# Fitting a nanobody to a TIM barrel protein

How does a binder satisfy a surface where oily side chains sit among charged ones? Covering a hydrophobic group is usually favorable, but covering a charge strips away water that a polar partner must replace. The loops of our target, a bacterial xylose isomerase-like TIM barrel domain-containing protein, pose both problems together.

Target sequence: MNQYPFRLGTTSYIIPAEILPNVRYLAGKVQDVELVLFEVEEGSGNLPNSKQIAELCNIAADNDLTYTVHLPLDLRLADDGSPLHTSLEKAKRVIDCTRELDPWAYVLHLDGKSVRGGAVTKVMRHWQDNAVRSLEIVGRWAGDLKKLAVENIEGYPLNFYEPVLEQIAVSRAVDIGHLWLDHNDPVAYLRKALPRTSVIHIHGIDGRDHKSLAHVPAEKLHAVFDELVRAKYQGVLTIEVFSEDDFLTSCAAIKAIMKEKTFFPA

Starting nanobody: QVQLQESGGGLVQAGGSLRLSCAASGSISSMDPMTWYRQAPGKQREWVATMIVERVLRYASSVEGRFTLSRDNAKNTVYLQMNSLKPEDTAVYYCNLERSSGEYWGQGTQVTVSS

Structure prediction before any mutation:
């Protein structure tokens, strides 16, 4: 078998077409597609209707394909502690829309902006308790806490979410591109994070983020993929790019890196 | 921290064309949605067009087929090409950037379409 030990994925916007033509293009090329979902005015968003969901299900069944979904806003409770916050409302609409796809994961951020620079113990603990409550709410909608994948965010301390993750059995998402942008060591982070990691986002930088991995120095790519092989990572690895050239050259970069490594299917 | 600056507005006769620019200073992501709104005197602000990621484009029905979004990544600038302009397109045009840290707005640029 020529597949990697992990599930290779990319975004739903690789060719200049809507979600379904993109997924048809990607079928047989990847094992996961990250659905890029949005709402805009006049009903011009792209949340799939029931007919489109049925077709996505068929493509997935025919091609050993899964979907991942990124929730649209950083999760928090309202200021009064109630669940009546836009972040939860939008998360619910996305989860309801995609439930029949049985996504591999819902990738999400927790809104820690008020405390990420530091806070006295009581304030930090309160934030942590509210983060756990937000995850419990979204977990009920998703039907499984392990479908929630909490992602590291640019500009936060690396261990910021650990007290929350100790209290609730959700998964992790790791964004390698953001670790590179913050000048952090992704290998050190992965050694801690991988046992609970269900999704990895990876992309290069060429003046801006979400570009081909061909722009990443080979030694940095080797360091990351060595750790994935060592840990026997079997989750999703998403090439988070938005053009055919960036996708194809990223696939070639991964192929070259992995050719030099010994690995076994799970 | 982001600052947005619109430019390219002006006076044009009906049927003419203008290209608006929204230049961003500071760090932005390819994933940050960029939106154009417009507001005519005495009217509520209305949505014109949104760019999501570098290439997913959406337009209000009143401008679809006449207006086109594009991006110059090297200049960190989003463009709104406005063709077949009508007097009802007269407004102040604003660009907007949505991020998890909040919304950012430019100061606006005036477009006036004379009959």
């Amino acid at each position: 078998m020529n597949q990697y030990p992990f599930r290779l994925g990319t975004t739903s916007y690789i060719i200049p077409a809507e979600i379904l033509p993109n997924v048809r293009y990607l079928a047989g090329k990847v094992q996961d597609v990250e659905l890029v979902l949005f709402e805009v005015e006049e009903g011009s968003g792209n949340l799939p209707n029931s007919k489109q969901i049925a077709e996505l299900c068929n493509i997935a069944a025919d091609n050993d394909l899964t979907y991942t979904v990124h929730l649209p806003l950083d999760l928090r409770l309202a200021d009064d502690g109630s669940p009546l916050h836009t972040s939860l409302e939008k998360a619910k609409r996305v989860i309801d829309c995609t439930r029949e796809l049985d996504p591999w994961a819902y990738v999400l951020h927790l809104d820690g902006k008020s405390v990420r620079g530091g806070a006295v113990t009581k304030v930090m603990r309160h934030w942590q308790d509210n983060a756990v409550r937000s995850l419990e709410i979204v977990g009920r909608w998703a039907g499984d806490l392990k479908k929630l994948a909490v992602e590291n965010i640019e500009g936060y301390p690396l261990n910021f979410y650990e007290p929350v993750l100790e209290q609730i059995a959700v998964s992790r998402a790791v964004d390698i591109g953001h670790l590179w942008l913050d000048h952090n060591d992704p290998v050190a982070y992965l050694r801690k994070a991988l046992p609970r990691t269900s999704v990895i986002h990876i992309h290069g930088i060429d003046g801006r983020d979400h570009k081909s991995l061909a722009h990443v120095p080979a030694e940095k790519l080797h360091a990351v993929f060595d750790e994935l092989v060592r840990a026997k990572y079997q989750g999703v690895l998403t090439i988070e790019v938005f053009s055919e050239d960036d996708f194809l050259t990223s696939c070639a970069a991964i192929k070259a890196i992995m050719k030099e490594k010994t690995f076994f299917p799970a | 921290q982001v600052q947005l600056q619109e430019s390219g507005g002006g006076l044009v006769q009906a049927g003419g064309s203008l290209r608006l620019s929204c230049a961003a200073s500071g760090s932005i992501s390819s994933m940050d949605p960029m939106t154009w709104y417009r507001q005519a005197p005495g009217k509520q602000r209305e949505w014109v067009a949104t760019m999501i990621v570098e290439r997913v484009l959406r337009y209000a029905s009143s401008v679809e087929g006449r207006f086109t979004l594009s991006r110059d990544n090297a200049k960190n600038t989003v463009y709104l090409q406005m063709n077949s302009l009508k007097p009802e397109d007269t407004a102040v045009y604003y660009c907007n950037l949505e991020r998890s840290s909040g919304e950012y707005w430019g100061q606006g640029t005036q477009v006036t379409v004379s009959s």

Every structure and binding effect here is predicted by computation, and none is measured at the bench. Residues are numbered sequentially along each chain, without an antibody numbering scheme. Each round mutates the parent sequence, meaning the best design so far, within its binding loops, CDR1 to CDR3.

## Round 1: R58M

We need a binder at least as good as the parent sequence. Does R58M clear that bar?

Prediction: No, it falls short.

In CDR2, R58 forms a salt bridge with target E18, hydrogen-bonds to the backbone of target S44, and lies against target F38 and V40. Methionine touches target F38 and G45 but cannot replace those polar bonds, which probably explains the loss. We keep arginine.

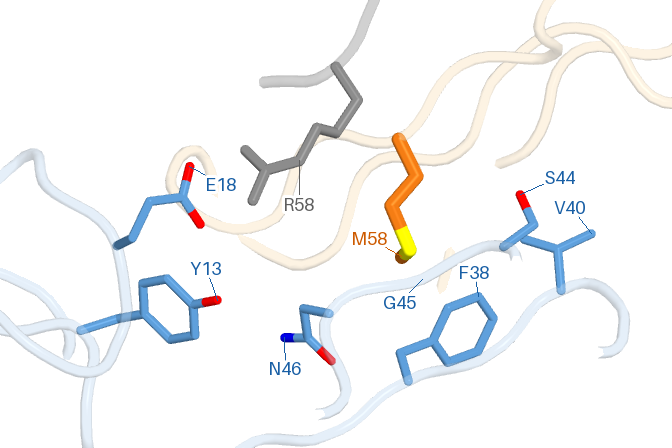
R58M near target E18, F38 and S44, with the old side chain gray, the new one orange and target residues blue. Here and below, any dashes link polar atoms that lie close in one sampled model; the discussion ignores those that don't recur across predictions.

## Round 2: S30D

Does the S30D variant still hold onto the target as well as before?

Prediction: Yes, about as well.

S30 in CDR1 hydrogen-bonds to target R208 and D209. Aspartate makes a salt bridge with R208 and meets target F242, but the binder shifts and the bonds to D209 disappear. Gains and losses seem to cancel, and serine stays.

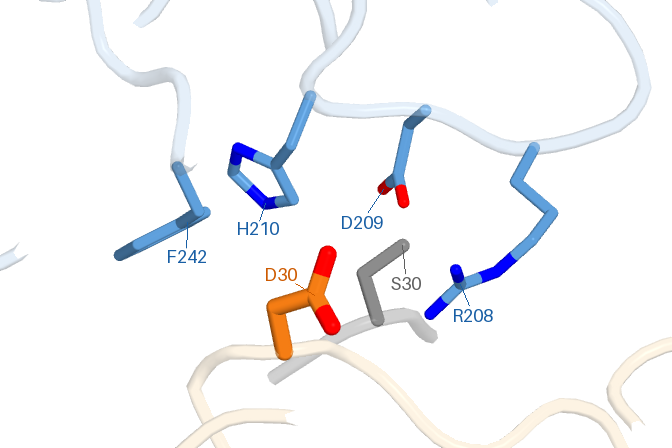
S30D beside target R208, D209, H210 and F242.

## Round 3: R55F and E98Q

With R55F and E98Q, does the binder become less sticky toward the target?

Prediction: No, it becomes stickier.

R55 in CDR2 hydrogen-bonds to the target backbone at I14 and F242; phenylalanine gives that up while still resting on target P16. In CDR3, E98 has no steady contact, and glutamine only grazes target E39, V40, L73 and K90. The binder also repositions, bringing its P33 against target F38 and its I52 against target Y13.

Better coverage of these rings may explain the gain, but we cannot credit either mutation alone. Both enter the parent sequence.

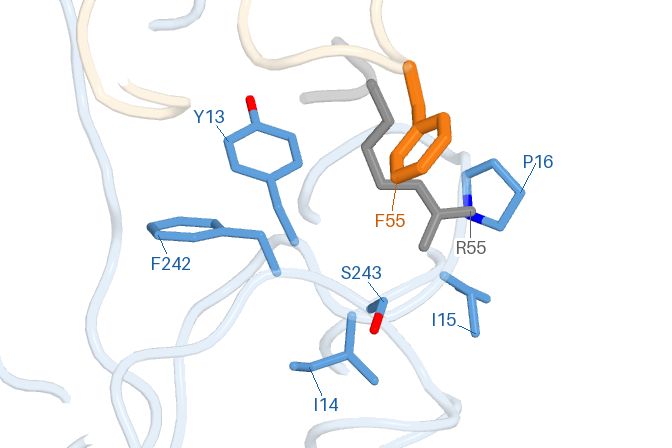
R55F beside target I14, I15, P16 and F242.

## Round 4: F55G and S100R

Do F55G and S100R bring about stronger binding than that of the parent sequence?

Prediction: No, binding roughly matches it.

Glycine at 55 nearly loses touch with target P16. In CDR3, arginine at 100 trades serine's side-chain hydrogen bond to target D74 for one to target H70, leans on target P72, and keeps the backbone bond to D74. The mutations may offset each other, or each may matter little. Neither is kept.

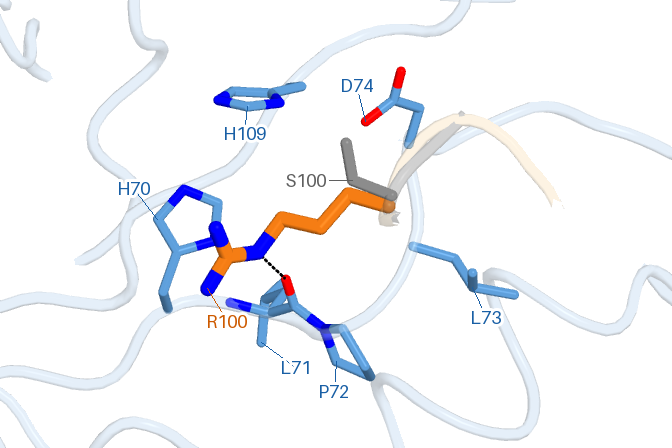
S100R near target H70, P72 and D74.

## Round 5: R58S

Is R58S better, worse or the same as the parent sequence for binding?

Prediction: Worse.

Binder R58 now pairs with target E18 and hydrogen-bonds to the backbone of target G45. Serine merely brushes target S44 and, being short and neutral, apparently cannot stand in. Arginine stays.

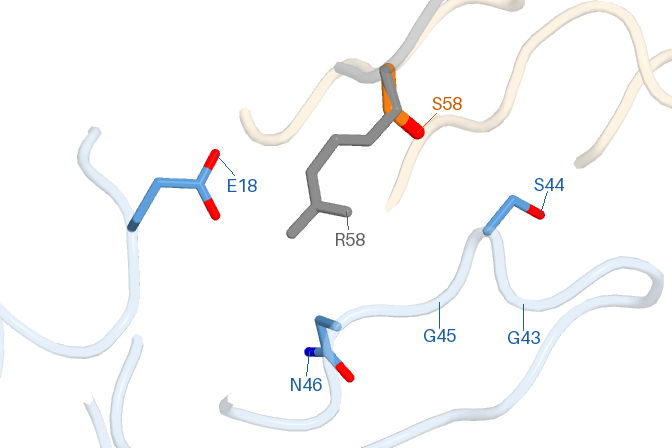
R58S near target E18, S44 and G45.

## Round 6: S101W

We need to equal the parent sequence at least. Does S101W meet that standard?

Prediction: No, it falls short.

The backbone of S101 in CDR3 hydrogen-bonds to target K113. Tryptophan lies against K113 without that bond, and neighboring binder S100 loses its backbone bond to target D74. The bulky ring plausibly unsettles the loop, and it is discarded.

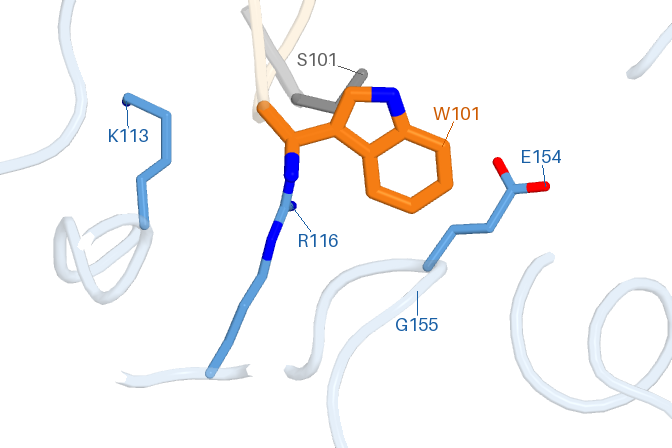
S101W near target K113, R116 and E154, with the old binder laid onto the new pose.

## Round 7: V56L

Does the V56L variant hold the target as well as its parent does?

Prediction: Yes, about as well.

V56 in CDR2 touches target Y13. Leucine preserves this and extends to target A17 and E18. A larger hydrophobic group seems to fit, but added contact need not mean added benefit. Valine remains.

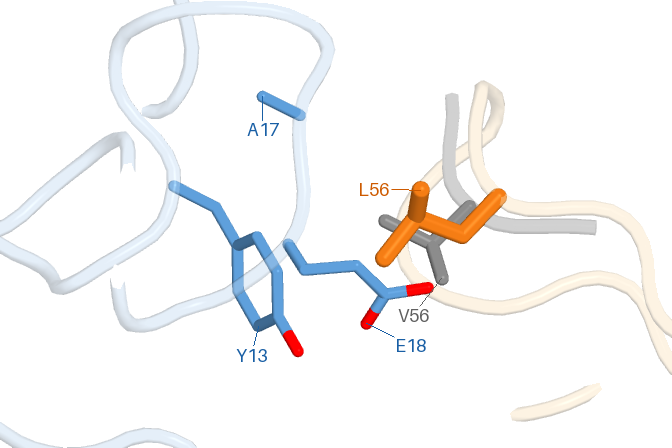
V56L beside target Y13, A17 and E18.

## Round 8: S27Y

Does S27Y make the binder less sticky?

Prediction: No, it is about equally sticky.

S27 in CDR1 scarcely reaches target R208, whereas tyrosine rests against it. Aromatic rings can pair favorably with arginine, but this contact may be too peripheral to matter. The parent sequence is unchanged.

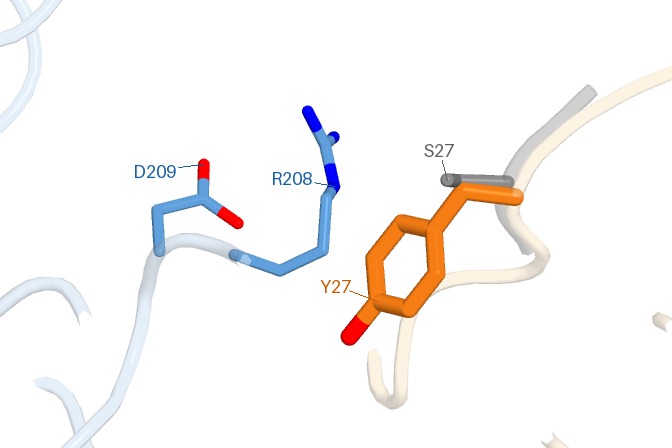
S27Y near target R208 and D209.

## Round 9: V56K

Does V56K produce stronger binding than the parent sequence offers?

Prediction: No, binding weakens greatly.

Lysine retains valine's contact with target Y13, reaches target A17 and forms a salt bridge with target E18. Meanwhile, binder R58 loses its own bridge to E18. Lysine appears to steal that partner, and placing a charge in a hydrophobic spot may add to the cost. We keep valine.

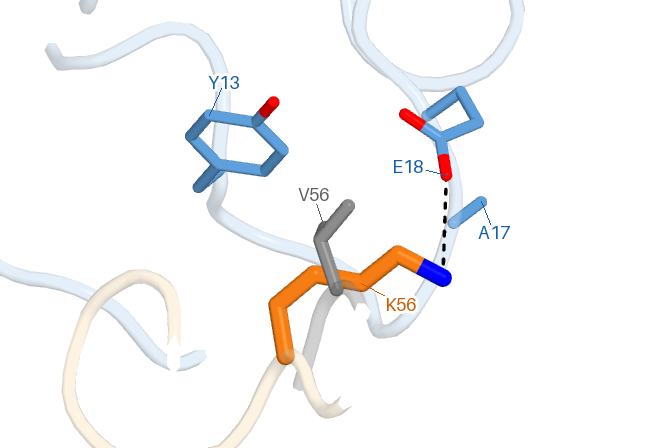
V56K beside target Y13, A17 and E18.

## Round 10: V56K and Q98L

Is V56K with Q98L better, worse or the same as the parent sequence?

Prediction: Far worse.

Again K56 takes target E18 from binder R58. Leucine at 98, like glutamine, only skims the target around E39 and L73. New hydrogen bonds to target R208 and H210 do not rescue the design. Given round 9, lysine is the likely cause, and both mutations are dropped.

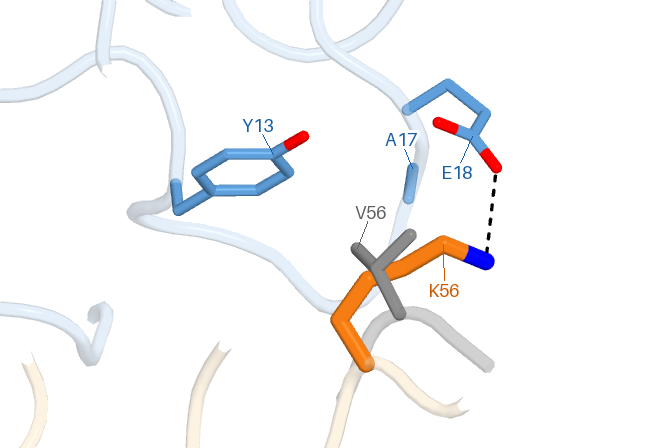
V56K in the double mutant, with target Y13, A17 and E18.

## Round 11: I52F

The parent sequence sets the bar. Does I52F clear it?

Prediction: Yes, and surpasses it.

I52 in CDR2 sits against target Y13 and F38. Phenylalanine keeps both and reaches target V36, while binder V56 gains contact with F38. The broader ring probably fills this hydrophobic patch more completely. I52F is carried forward.

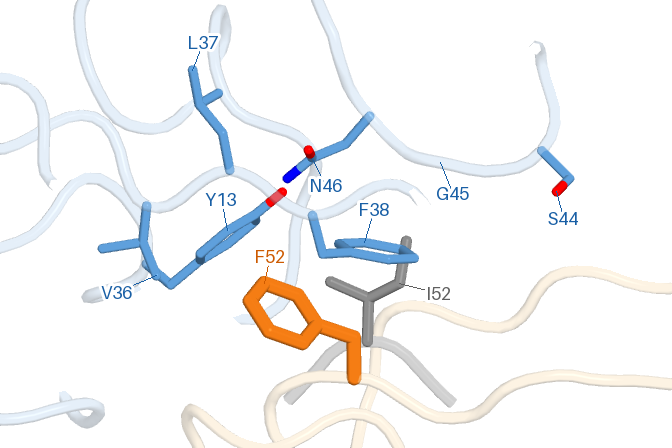
I52F among target Y13, V36 and F38.

## Round 12: S30D

In this newer parent sequence, does S30D leave the grip as good as before?

Prediction: Yes, about as good.

Aspartate turns serine's hydrogen bond with target R208 into a salt bridge and stays against target F242. However, binder E54 loses its bridge to R208, so one acid seems simply to replace another. Serine stays.

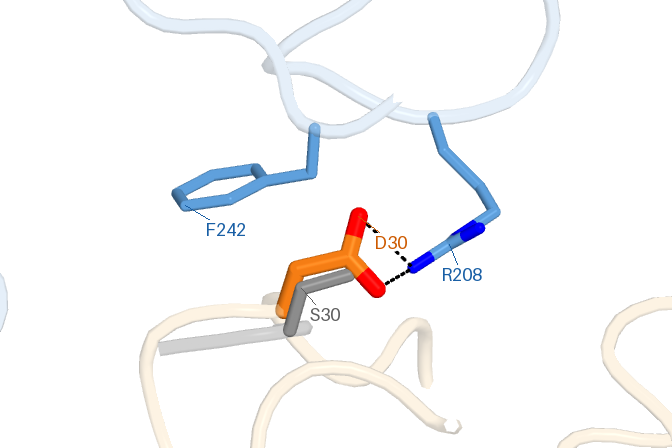
S30D with target R208 and F242.

## Round 13: P33L

With P33L, does the binder lose any stickiness?

Prediction: No, it becomes stickier.

Proline and leucine at this CDR1 position both contact target F38, and binder M31 loses its contact with target V36. These contacts do not explain the gain. Leucine might fit the ring more closely or free the backbone from proline's constraint. P33L joins the parent sequence.

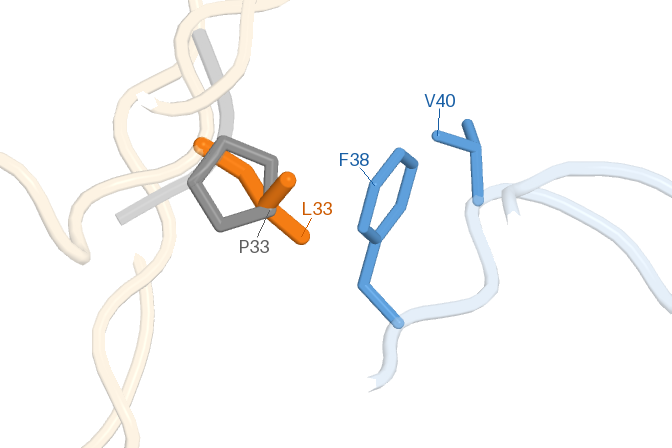
P33L beside target F38 and V40.

## Round 14: S29D and R58S

Do S29D and R58S together strengthen binding?

Prediction: No, binding weakens.

S29 in CDR1 hardly meets the target. Aspartate hydrogen-bonds to target H210 but brings its negative charge close to target D209. Serine at 58 loses arginine's hold on target E18, F38 and G45. R58S alone is unfavorable in round 5, so it may suffice here, leaving the effect of S29D uncertain. Neither is kept.

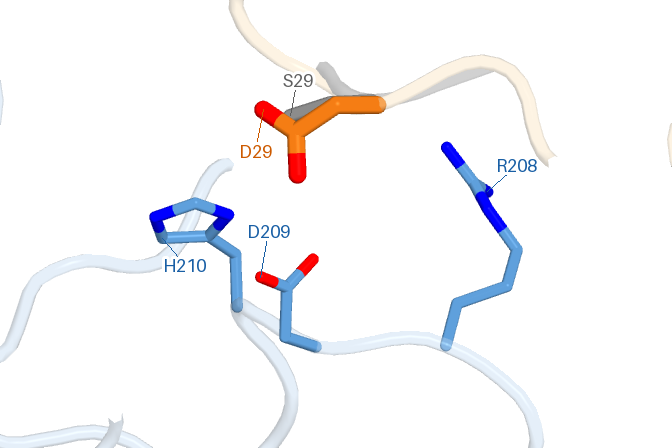
S29D near target R208, D209 and H210.

## Round 15: I28W

Is I28W better, worse or the same as the parent sequence?

Prediction: About the same.

This CDR1 residue hydrogen-bonds to target R208 through its backbone, before and after the mutation. That probably explains why the side chain makes little difference. Isoleucine remains.

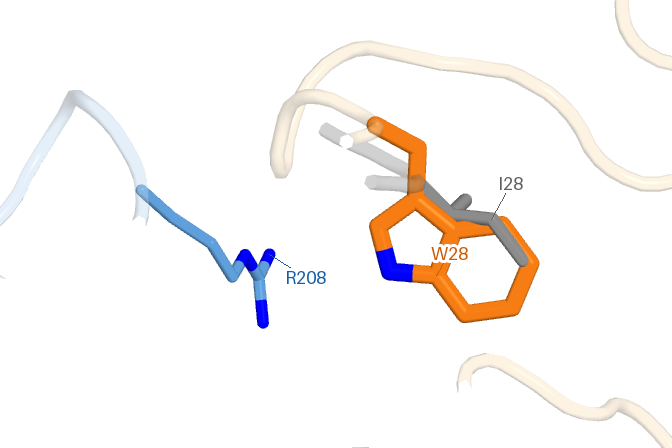
I28W near target R208.

## Round 16: R58A

We want binding at least as good as that of the parent sequence. Does R58A deliver it?

Prediction: No, it falls short.

Alanine makes no steady contact, giving up the salt bridge to target E18, the backbone bond to target G45 and the contact with target F38. Binder V56 also leaves F38. As with methionine and serine, the likely problem is losing a positive charge on a long arm. Arginine stays.

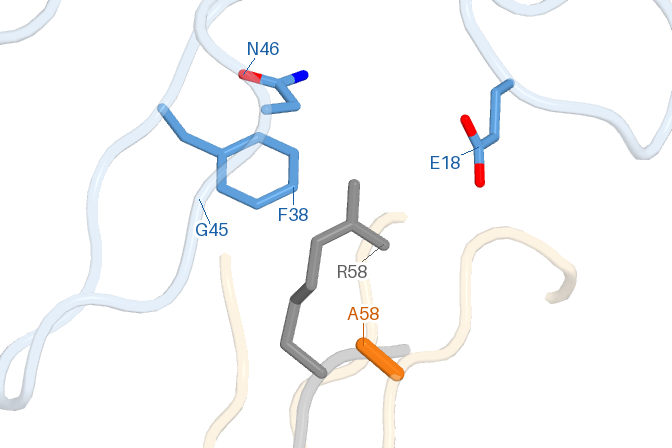
R58A near target E18, F38 and G45.

## The design with P33L, I52F, R55F and E98Q

The best design overall emerges from round 13. It is predicted to bind far better than the starting nanobody, and its interface is modelled with confidence.

Final sequence: QVQLQESGGGLVQAGGSLRLSCAASGSISSMDLMTWYRQAPGKQREWVATMFVEFVLRYASSVEGRFTLSRDNAKNTVYLQMNSLKPEDTAVYYCNLQRSSGEYWGQGTQVTVSS

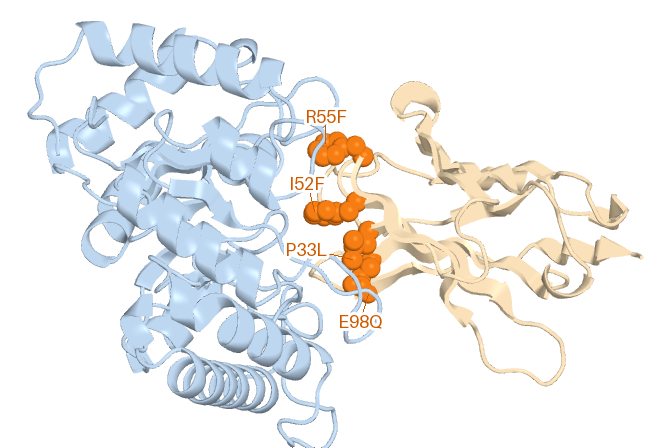
The whole final complex, with the target pale blue, the binder pale orange and side chains that differ from the start as orange spheres.

## What does this target want from a binder?

The predictions favor hydrophobic coverage of target Y13, V36 and F38, with phenylalanine at binder position 52, leucine at 33, and valine or leucine at 56. Beside that patch they favor arginine at binder position 58, reaching target E18 and the backbone of target G45. Binder F55 and Q98 are favored as a pair, their separate contributions unresolved.

Around this center, the modelled binder rests framework W47 on target V40 and E41, engages target R208 through S30 and E54, and ties the backbones of S100 and S101 to target D74 and K113. Larger side chains at binder positions 27 and 28, or an acid at 30, offer no clear predicted gain.

The predictions argue against replacing binder R58, putting tryptophan at 101 and, above all, putting lysine at 56. Before adding a salt bridge, ask whether the target's charge already has a partner.